# Nanobody variants against an NlpC/P60 domain protein

The target is an NlpC/P60 domain-containing protein from Priestia koreensis.

Target sequence: MSTETLKNLGSPVPVSDMQPGDLVFFDTYKKDGHVGIYAGNGKFLECQGKTGVYIADMSKGYFQRKFNGRVRRI

Starting nanobody, numbered sequentially along the chain: EVQLVESGGGLVQAGGSLGLSCSASGLSFRYNVLGWYRQAPGKQREFVARIEYDGSTNYADTVKGRFTISRDNAKNTVYLQMNSLKPEDTAVYYCSSRFGRDLHYWGQGTLVTVSS

Here is the predicted structure of the unmutated complex.
Amino acid sequence: MSTETLKNLGSPVPVSDMQPGDLVFFDTYKKDGHVGIYAGNGKFLECQGKTGVYIADMSKGYFQRKFNGRVRRI
Amino acid sequence: EVQLVESGGGLVQAGGSLGLSCSASGLSFRYNVLGWYRQAPGKQREFVARIEYDGSTNYADTVKGRFTISRDNAKNTVYLQMNSLKPEDTAVYYCSSRFGRDLHYWGQGTLVTVSS
């Protein structure tokens, strides 16, 4: 499922109500070009190709700067 | 390391005004809910004001019309303008930043004393 399909999946959620399991979106090479699953405590899960699932930090650094405020709850 | 630092506290006479600010290092306020809380000696910490990342605000009834919360994301700073101060506003004022439902940061507090 592409990031274009995922960005409209489920229901929109305000960032202030974000909880683990919600989809989170980032403006990387394009708007909503990267998506992950919020894991709580400012962390999210991402996939890097076929190599696995990784934990990244969206509360600071690169992904904080790229986070675009879109949150979806399935 | 994340730090929130309040400033602007001090001694002011009743009826006066005072502006507080709170700046963050190690994080950006952009998508965070920002707030001010206060704790008077011998009392529980109480809510004063909150500003959402879309700019909408909420105030405790005891401060409505006298206090104004604002934010400047470019300066990574949240402000509390306090007007018509009363002795019962005397407290340590804390700023807060919340990301999502579960990630909270607090400042160390700044003392505001309102003399009668």

Every structure and effect described here comes from computational prediction rather than measurement.

## CDR1 and its neighboring loops

Q: After S28N+S56T, how well is the nanobody predicted to bind?

A: Probably about as well as before, so the starting design remains the reference, the best design so far. In CDR1, Ser28 rests against the target's Gln64 and shares a hydrogen bond with it involving the backbone. Asn28, also small and polar, does the same. Position 56 in CDR2 has no stable contact as either serine or threonine.

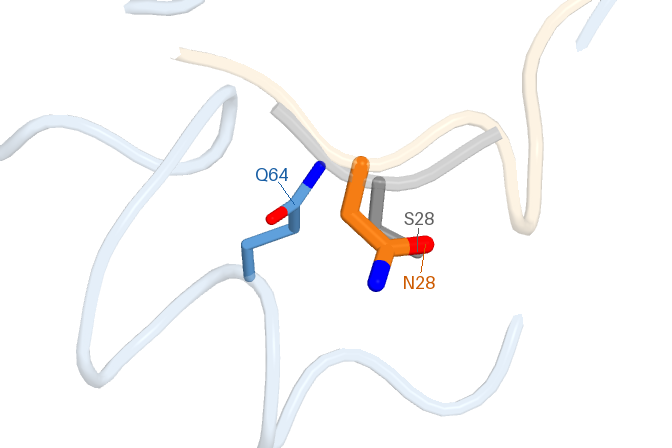
S28N beside the target's Gln64, with the old side chain gray, the new one orange and target residues blue. Dashes in these pictures mark polar contacts in a single prediction; only those that persist from model to model count as bonds in the text.

Q: Is Y31F+G100N predicted to compromise recognition of the target?

A: Yes, and the reference stays. In CDR1, Tyr31 lies against the target's Val15, Phe67, Asn68 and Gly69. Phenylalanine keeps that packing but lacks the hydroxyl, and the hydrogen bond to the Asn68 backbone goes. In CDR3, Gly100 only grazes the target, while Asn100 bonds to its Tyr38. However, nearby Phe99 and Arg101 of the binder lose contacts, so the larger residue may unsettle the loop.

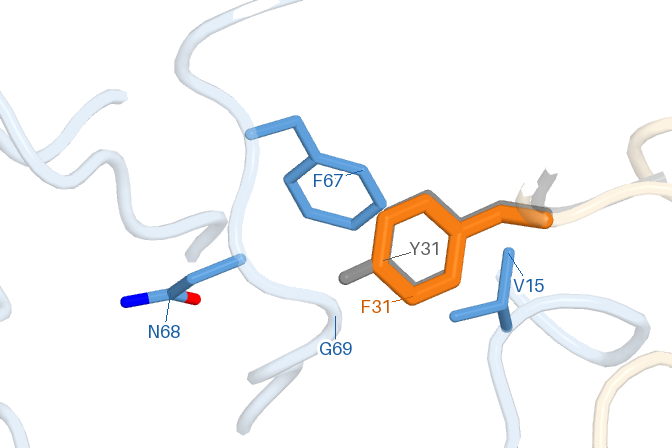
Y31F with the target's Val15, Phe67, Asn68 and Gly69.

Q: How would G100N+L103Y, both in CDR3, change the predicted interaction?

A: It would weaken it greatly, and neither mutation is kept. The reference has Gly100 close to the target's Val15, Ser16 and Met18, and Leu103 against its Asn41. Both replacements add bulk and polarity, but the model cannot place this variant reliably, so there are no new contacts to interpret.

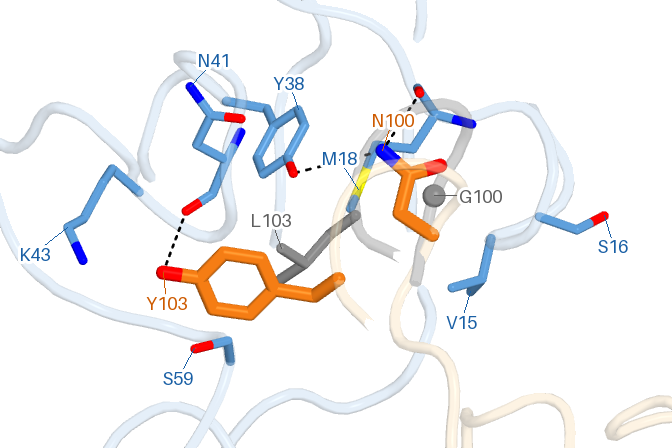
G100N+L103Y with target residues including Met18, Tyr38, Asn41 and Ser59.

Q: Is Y31N+G100L expected to bind more strongly or more weakly than the reference?

A: Much more weakly, and it is set aside. Again the binding position is uncertain. Asparagine removes the ring that covers the target's Val15 and Phe67, while leucine puts a large branched group where glycine has no side chain. Lost packing, crowding or both could be responsible.

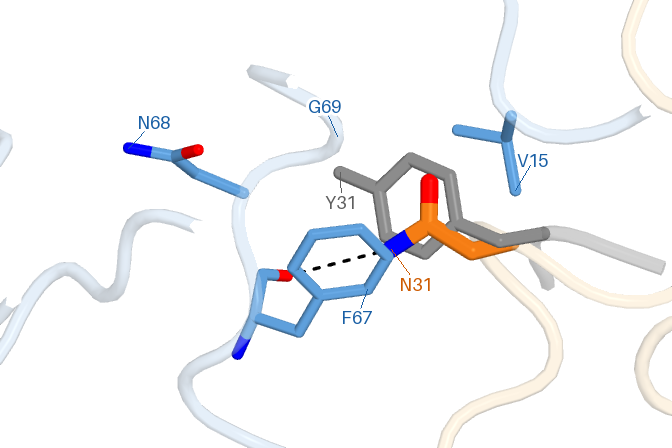
Y31N with the target's Val15, Phe67, Asn68 and Gly69.

Q: Should R98L+R101H in CDR3 count as a predicted gain of binding?

A: No, it is predicted to lose binding, and both arginines stay. Arg98 hydrogen-bonds to the backbone of the target's Ser16, which a leucine side chain cannot do. Arg101 forms a salt bridge with the target's Asp17 and also bonds to its backbone. The shorter, mostly uncharged histidine still reaches the target's Met18 and Gln19 but lets go of Asp17. Either loss could explain the decline.

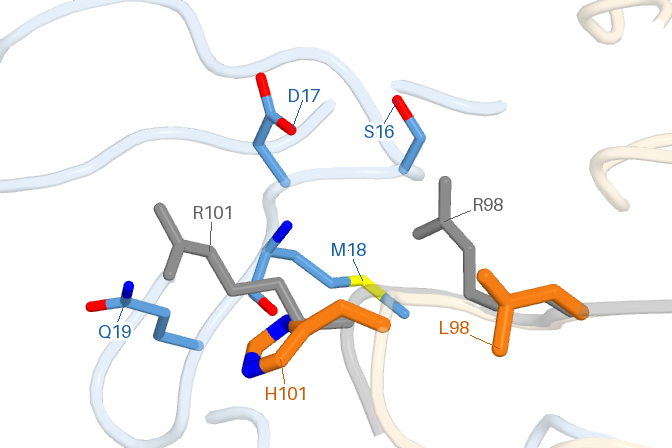
R98L+R101H with the target's Ser16, Asp17, Met18 and Gln19.

Q: With S28N+Y31F together in CDR1, how good is the predicted binding?

A: About the same as before, so the reference is unchanged. Asn28 maintains the contact with the target's Gln64, and Phe31 covers the same patch as tyrosine, without the bond to Asn68. The hydroxyl therefore seems dispensable, which makes G100N the likelier cause of the decline with Y31F+G100N.

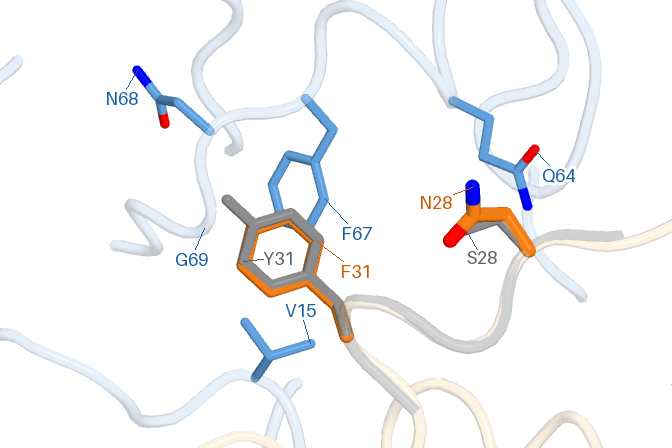
S28N+Y31F with the target's Val15, Gln64, Phe67, Asn68 and Gly69.

## CDR2 and CDR3 around the target's Val15

Q: Does the model expect Y53H+R98K to compromise recognition?

A: No, recognition looks unaffected, and the reference stands. In CDR2, Tyr53 leans on Val15, in a target helix, and hydrogen-bonds to its backbone. His53 makes no lasting contact, and Lys98 keeps the positive charge but only brushes the target's Ser16. Since the outcome holds, these contacts appear to contribute little in this design.

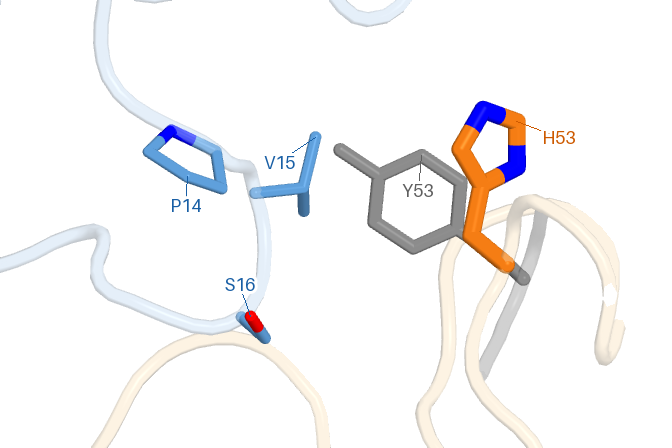
Y53H with the target's Pro14, Val15 and Ser16.

Q: What would Y53Q+G100A do to the modelled interaction?

A: It would strengthen it, and this variant becomes the reference. Gln53 gives up tyrosine's hydrogen bond and only skims the target's Val15. Ala100, however, sets a methyl group against the target's Met18 and Tyr38, where glycine made little contact. Filling a small hydrophobic gap is a plausible explanation, although the mutations are not tested separately.

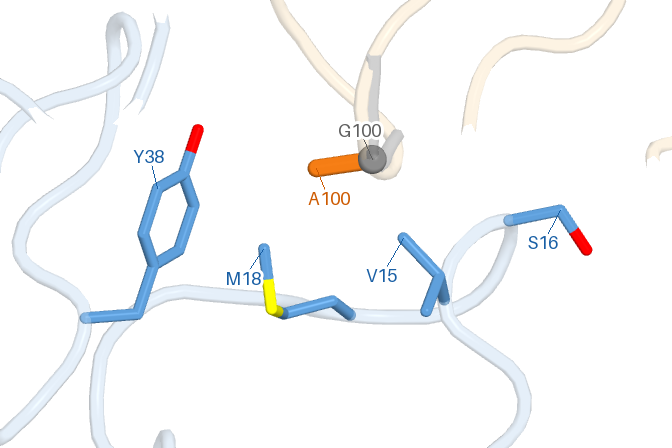
G100A with the target's Val15, Ser16, Met18 and Tyr38.

Q: Is Q53Y+L103F a stronger or weaker predicted binder than this new reference?

A: Weaker, so neither mutation is carried forward. Tyr53 recovers its packing and hydrogen bond at the target's Val15, and Phe103 extends beyond the target's Asn41 to Ser59. The binder's Asp102 does lose its packing on the target's Gly40, but on balance the contacts do not explain the decline.

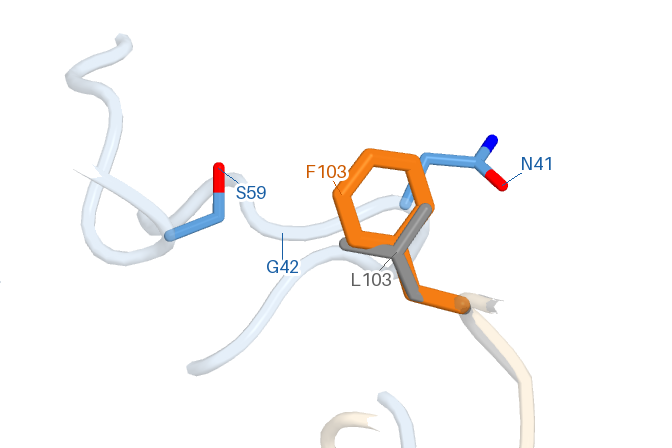
L103F with the target's Asn41, Gly42 and Ser59.

Q: Does Q53Y+D54R in CDR2 qualify as a gain-of-binding variant in the prediction?

A: Yes, it is predicted to gain binding and becomes the reference, with Ala100 retained. Tyr53 now spreads over the target's Pro14, Val15 and Ser16 and bonds to the Val15 backbone. The binder's Glu52 also gains a hydrogen bond to Ser16. Neither Asp54 nor Arg54 holds a stable contact, so any benefit of the charge reversal is presumably indirect, through loop shape or longer-range electrostatics.

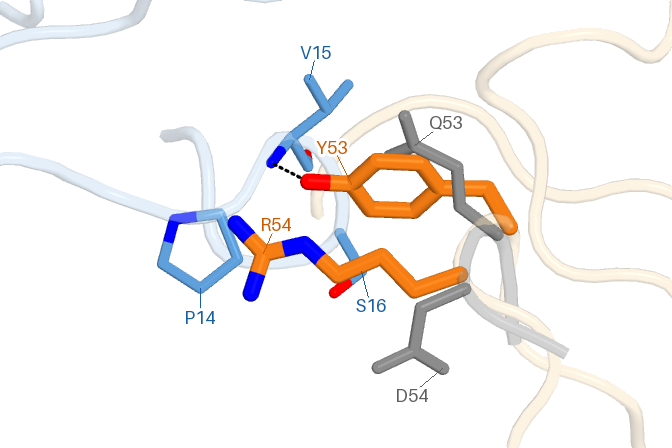
Q53Y+D54R with the target's Pro14, Val15 and Ser16.

## CDR3 along the target's Tyr38 and Asn41

Q: After Y53L+D102R, how well should the nanobody bind, according to the model?

A: Probably far less well, and the reference stays. In CDR3, Asp102 sits against a target strand, hydrogen-bonding to Tyr38 and packing on Gly40, and it also bonds to the adjoining Asn41 backbone. A short carboxylate is well suited to accepting such bonds. The long, positive arginine keeps none of these contacts. Leu53 also retains only the packing on the target's Val15, so both mutations may contribute.

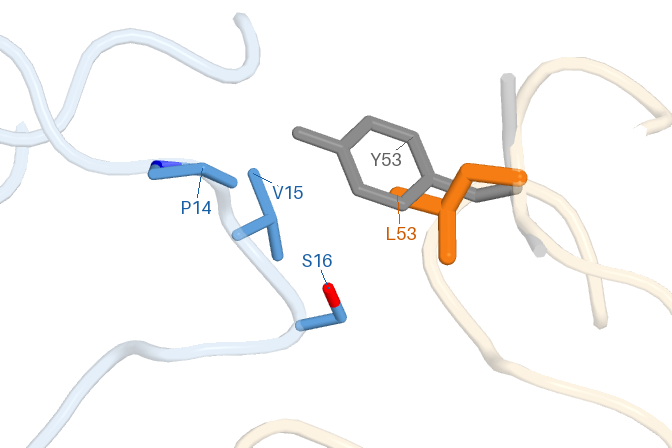
Y53L with the target's Pro14, Val15 and Ser16.

Q: Is recognition expected to suffer with R54D+D102G?

A: Yes, severely, and both mutations are dropped. Glycine has no side chain to engage the target's Tyr38, Gly40 and Asn41, so position 102 again loses its hold. Asp54 makes no stable contact, but with its return the binder's Glu52 no longer bonds to the target's Ser16. The loss of Asp102 is the more direct explanation, though reversing D54R may add to it.

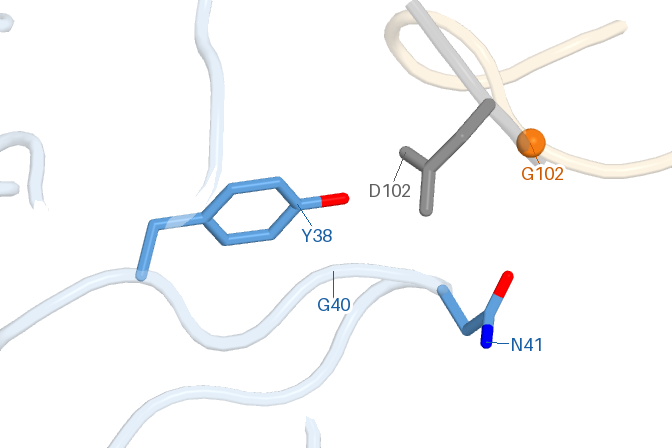
D102G with the target's Tyr38, Gly40 and Asn41.

Q: How would R98K+A100T alter the computed interaction?

A: It would weaken it sharply, leaving the reference in place. No dependable arrangement of the complex emerges. Arg98 bonds to the target's Ser16 in the reference, but lysine is tolerated there in Y53H+R98K, so suspicion falls on Thr100. Its branched, polar side chain may not fit where alanine meets the target's Met18 and Tyr38.

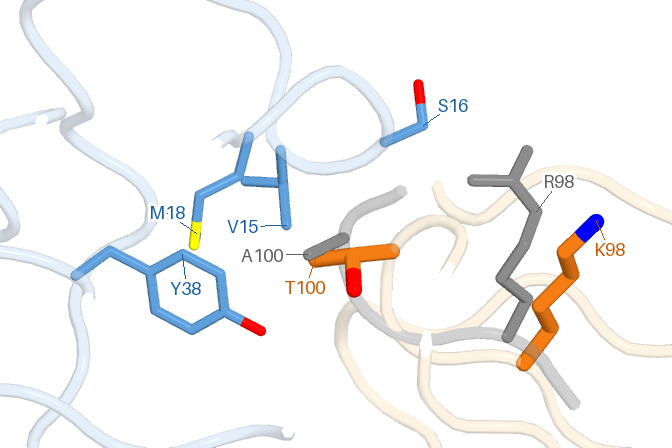
R98K+A100T with the target's Val15, Ser16, Met18 and Tyr38.

Q: Is L103F+Y105H, in CDR3, predicted to be stronger or weaker than the reference?

A: Stronger, and it becomes the new reference. Leu103 packs only on the target's Asn41, whereas the broader phenylalanine ring also covers Gly42 and Ser59. The binder's Phe99 and Asp102 both gain packing on the target's Tyr38. Tyr105 only grazes the target's Ser59, and His105 has no stable contact. A better-seated CDR3 could explain the gain, but L103F also appears in the weaker Q53Y+L103F, so any benefit may depend on the surrounding sequence.

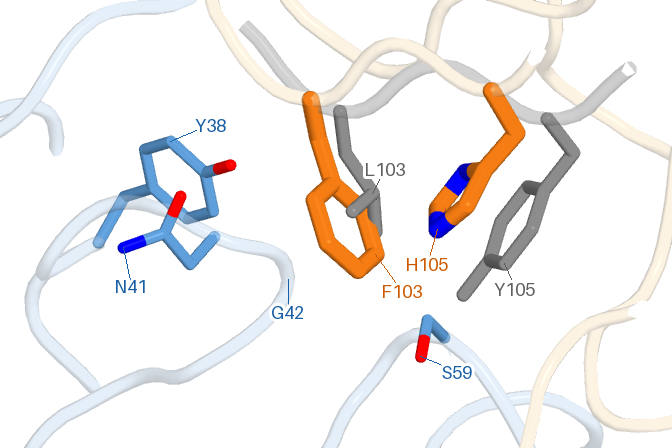
L103F+Y105H with the target's Tyr38, Asn41, Gly42 and Ser59.

## The CDR1 edge and the center of CDR3

Q: Should L27T+Y31I in CDR1 be considered a predicted gain of binding?

A: No, the prediction is a loss, and the reference stays. Leu27 only brushes the target's Ser59 and Lys60, and Thr27 loses even that. Ile31 touches the target's Gln64 and Phe67 but gives up Val15, Asn68 and Gly69, including the backbone hydrogen bonds. New contacts from the binder's Arg30 do not appear to compensate. Since phenylalanine is tolerated at 31, the flat ring probably matters more than hydrophobicity alone.

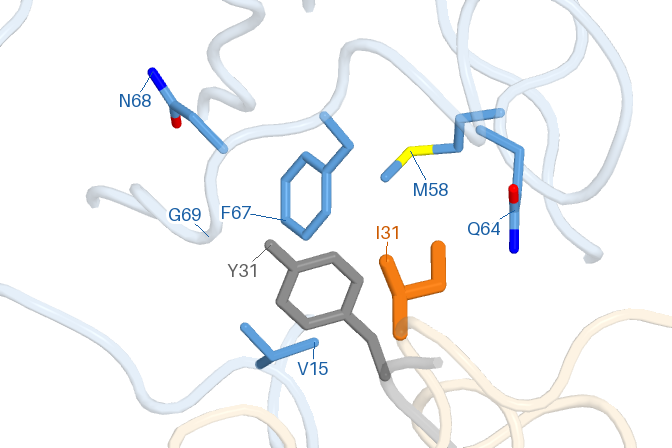
Y31I with target residues including Val15, Gln64, Phe67, Asn68 and Gly69.

Q: After A100N+D102G, what binding does the model predict?

A: Much poorer binding than before, and neither mutation is kept. Asn100 hydrogen-bonds to the target's Tyr38 and to the backbone of Val15, Ser16 and Met18. Yet Gly102 abandons the contacts at the target's Tyr38, Gly40 and Asn41, and the binder's Arg98 and Phe99 each lose a contact too. Added hydrogen bonds need not help, because burying a polar group also costs its bonds to water. Either mutation could be behind this result.

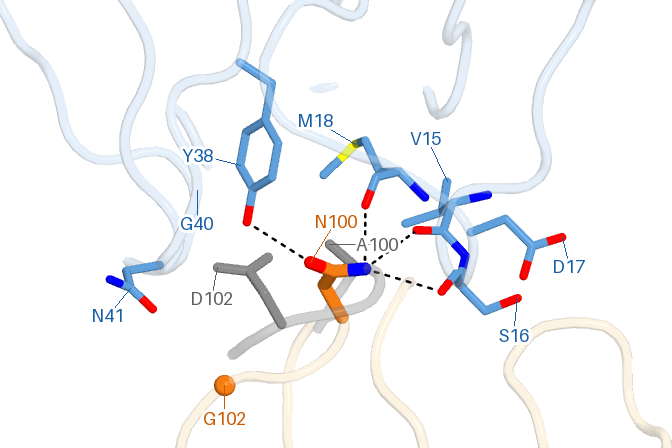
A100N+D102G with target residues including Val15, Ser16, Met18, Tyr38, Gly40 and Asn41.

Q: Would Y53W+R101F compromise the predicted recognition?

A: Yes, heavily, so the reference holds. Phe101 still packs on the target's Asp17 and Gln19 and keeps the backbone bond to Met18, but it cannot form the salt bridge. It also removes a positive charge near the target's Arg73, a relief that seems too small to compensate. Meanwhile the bulkier Trp53 scarcely reaches the target's Val15 and loses tyrosine's hydrogen bond, so both sites may share in the loss.

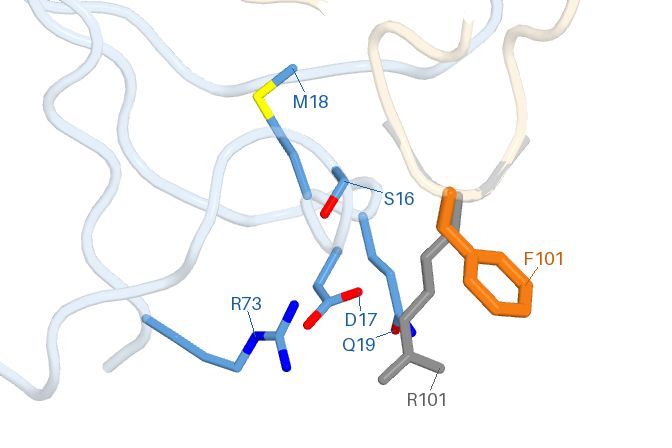
R101F with the target's Ser16, Asp17, Met18, Gln19 and Arg73.

Q: How is S28Y+D102Q expected to change the interaction?

A: It would weaken it greatly, and the variant is set aside. In the reference, Ser28 hydrogen-bonds to the target's Gln64 and, backbone to backbone, to Ser59. The large Tyr28 only packs on Gln64. Gln102 is polar but longer than aspartate and uncharged, and it makes no stable contact. This suggests that polarity alone is not enough at 102, although the loss at 28 may also count.

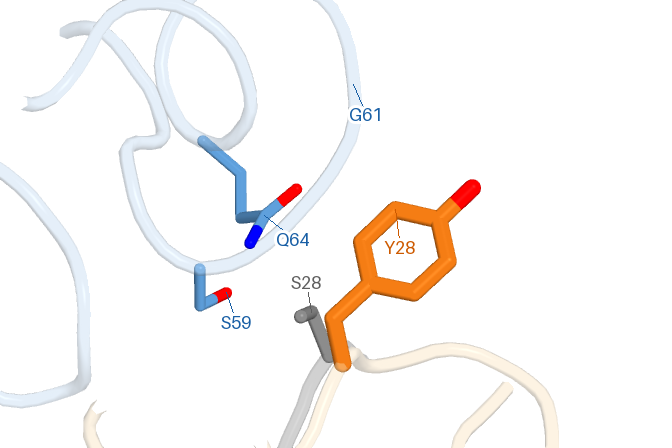
S28Y with the target's Ser59, Gly61 and Gln64.

Q: Is A100G+F103L a stronger or weaker binder than the reference in the model?

A: Weaker, so Ala100 and Phe103 stay. Gly100 loses the packing on the target's Met18 and Tyr38, and Leu103 retreats to the target's Asn41 alone. The binder's Phe99 and Asp102 also stop packing on Tyr38. Both mutations restore starting residues while Arg54 and His105 remain, which supports a contribution from Ala100 and Phe103 as a pair without dividing it between them.

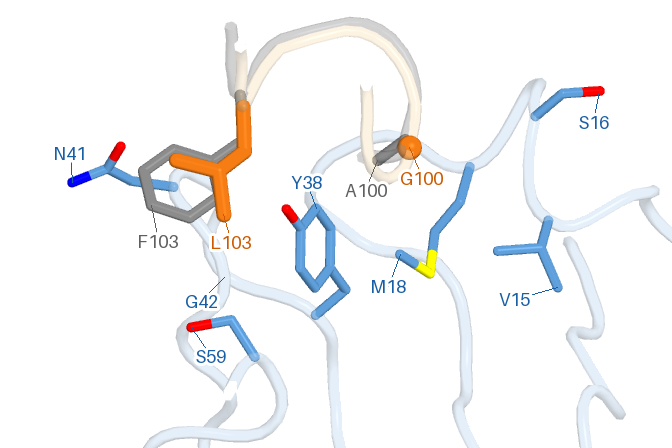
A100G+F103L with target residues including Met18, Tyr38, Asn41, Gly42 and Ser59.

## The whole interface

The best design overall is the reference established by L103F+Y105H. It differs from the start by D54R+G100A+L103F+Y105H and is predicted to bind far better, with a confidently modelled interface.

Final sequence: EVQLVESGGGLVQAGGSLGLSCSASGLSFRYNVLGWYRQAPGKQREFVARIEYRGSTNYADTVKGRFTISRDNAKNTVYLQMNSLKPEDTAVYYCSSRFARDFHHWGQGTLVTVSS

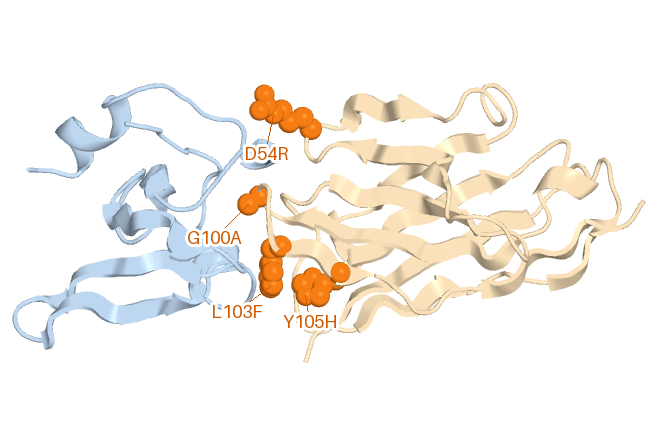
The whole final complex, with the target pale blue, the binder pale orange and the side chains that differ from the start as orange spheres.

The predictions favor an interface carried by the binder's CDR3. Phe99, which is never mutated, lies against a largely hydrophobic target patch of Val15, Met18, Tyr38, Gly42, Met58 and Phe67. Beside it, they favor a small alanine at 100, a positive arginine at 101 for the target's Asp17, and a short, acidic aspartate at 102 for the target's Tyr38 and Asn41 backbone. Phenylalanine is favored at 103 in the final sequence context, and arginine or perhaps lysine at 98.

Around that core, the predictions favor a small polar residue at binder position 28 and an aromatic ring at 31. Tyr53 is retained, although histidine and glutamine appear tolerable in earlier designs. Arg54 and His105 arrive with predicted gains but have no stable contacts, so their roles remain uncertain.

The predictions disfavor anything larger than alanine at 100, replacing Arg101 or Asp102, and losing the ring at 31. Because every variant pairs two mutations, these preferences are inferred from patterns across variants, and they are best supported at 100 and 102.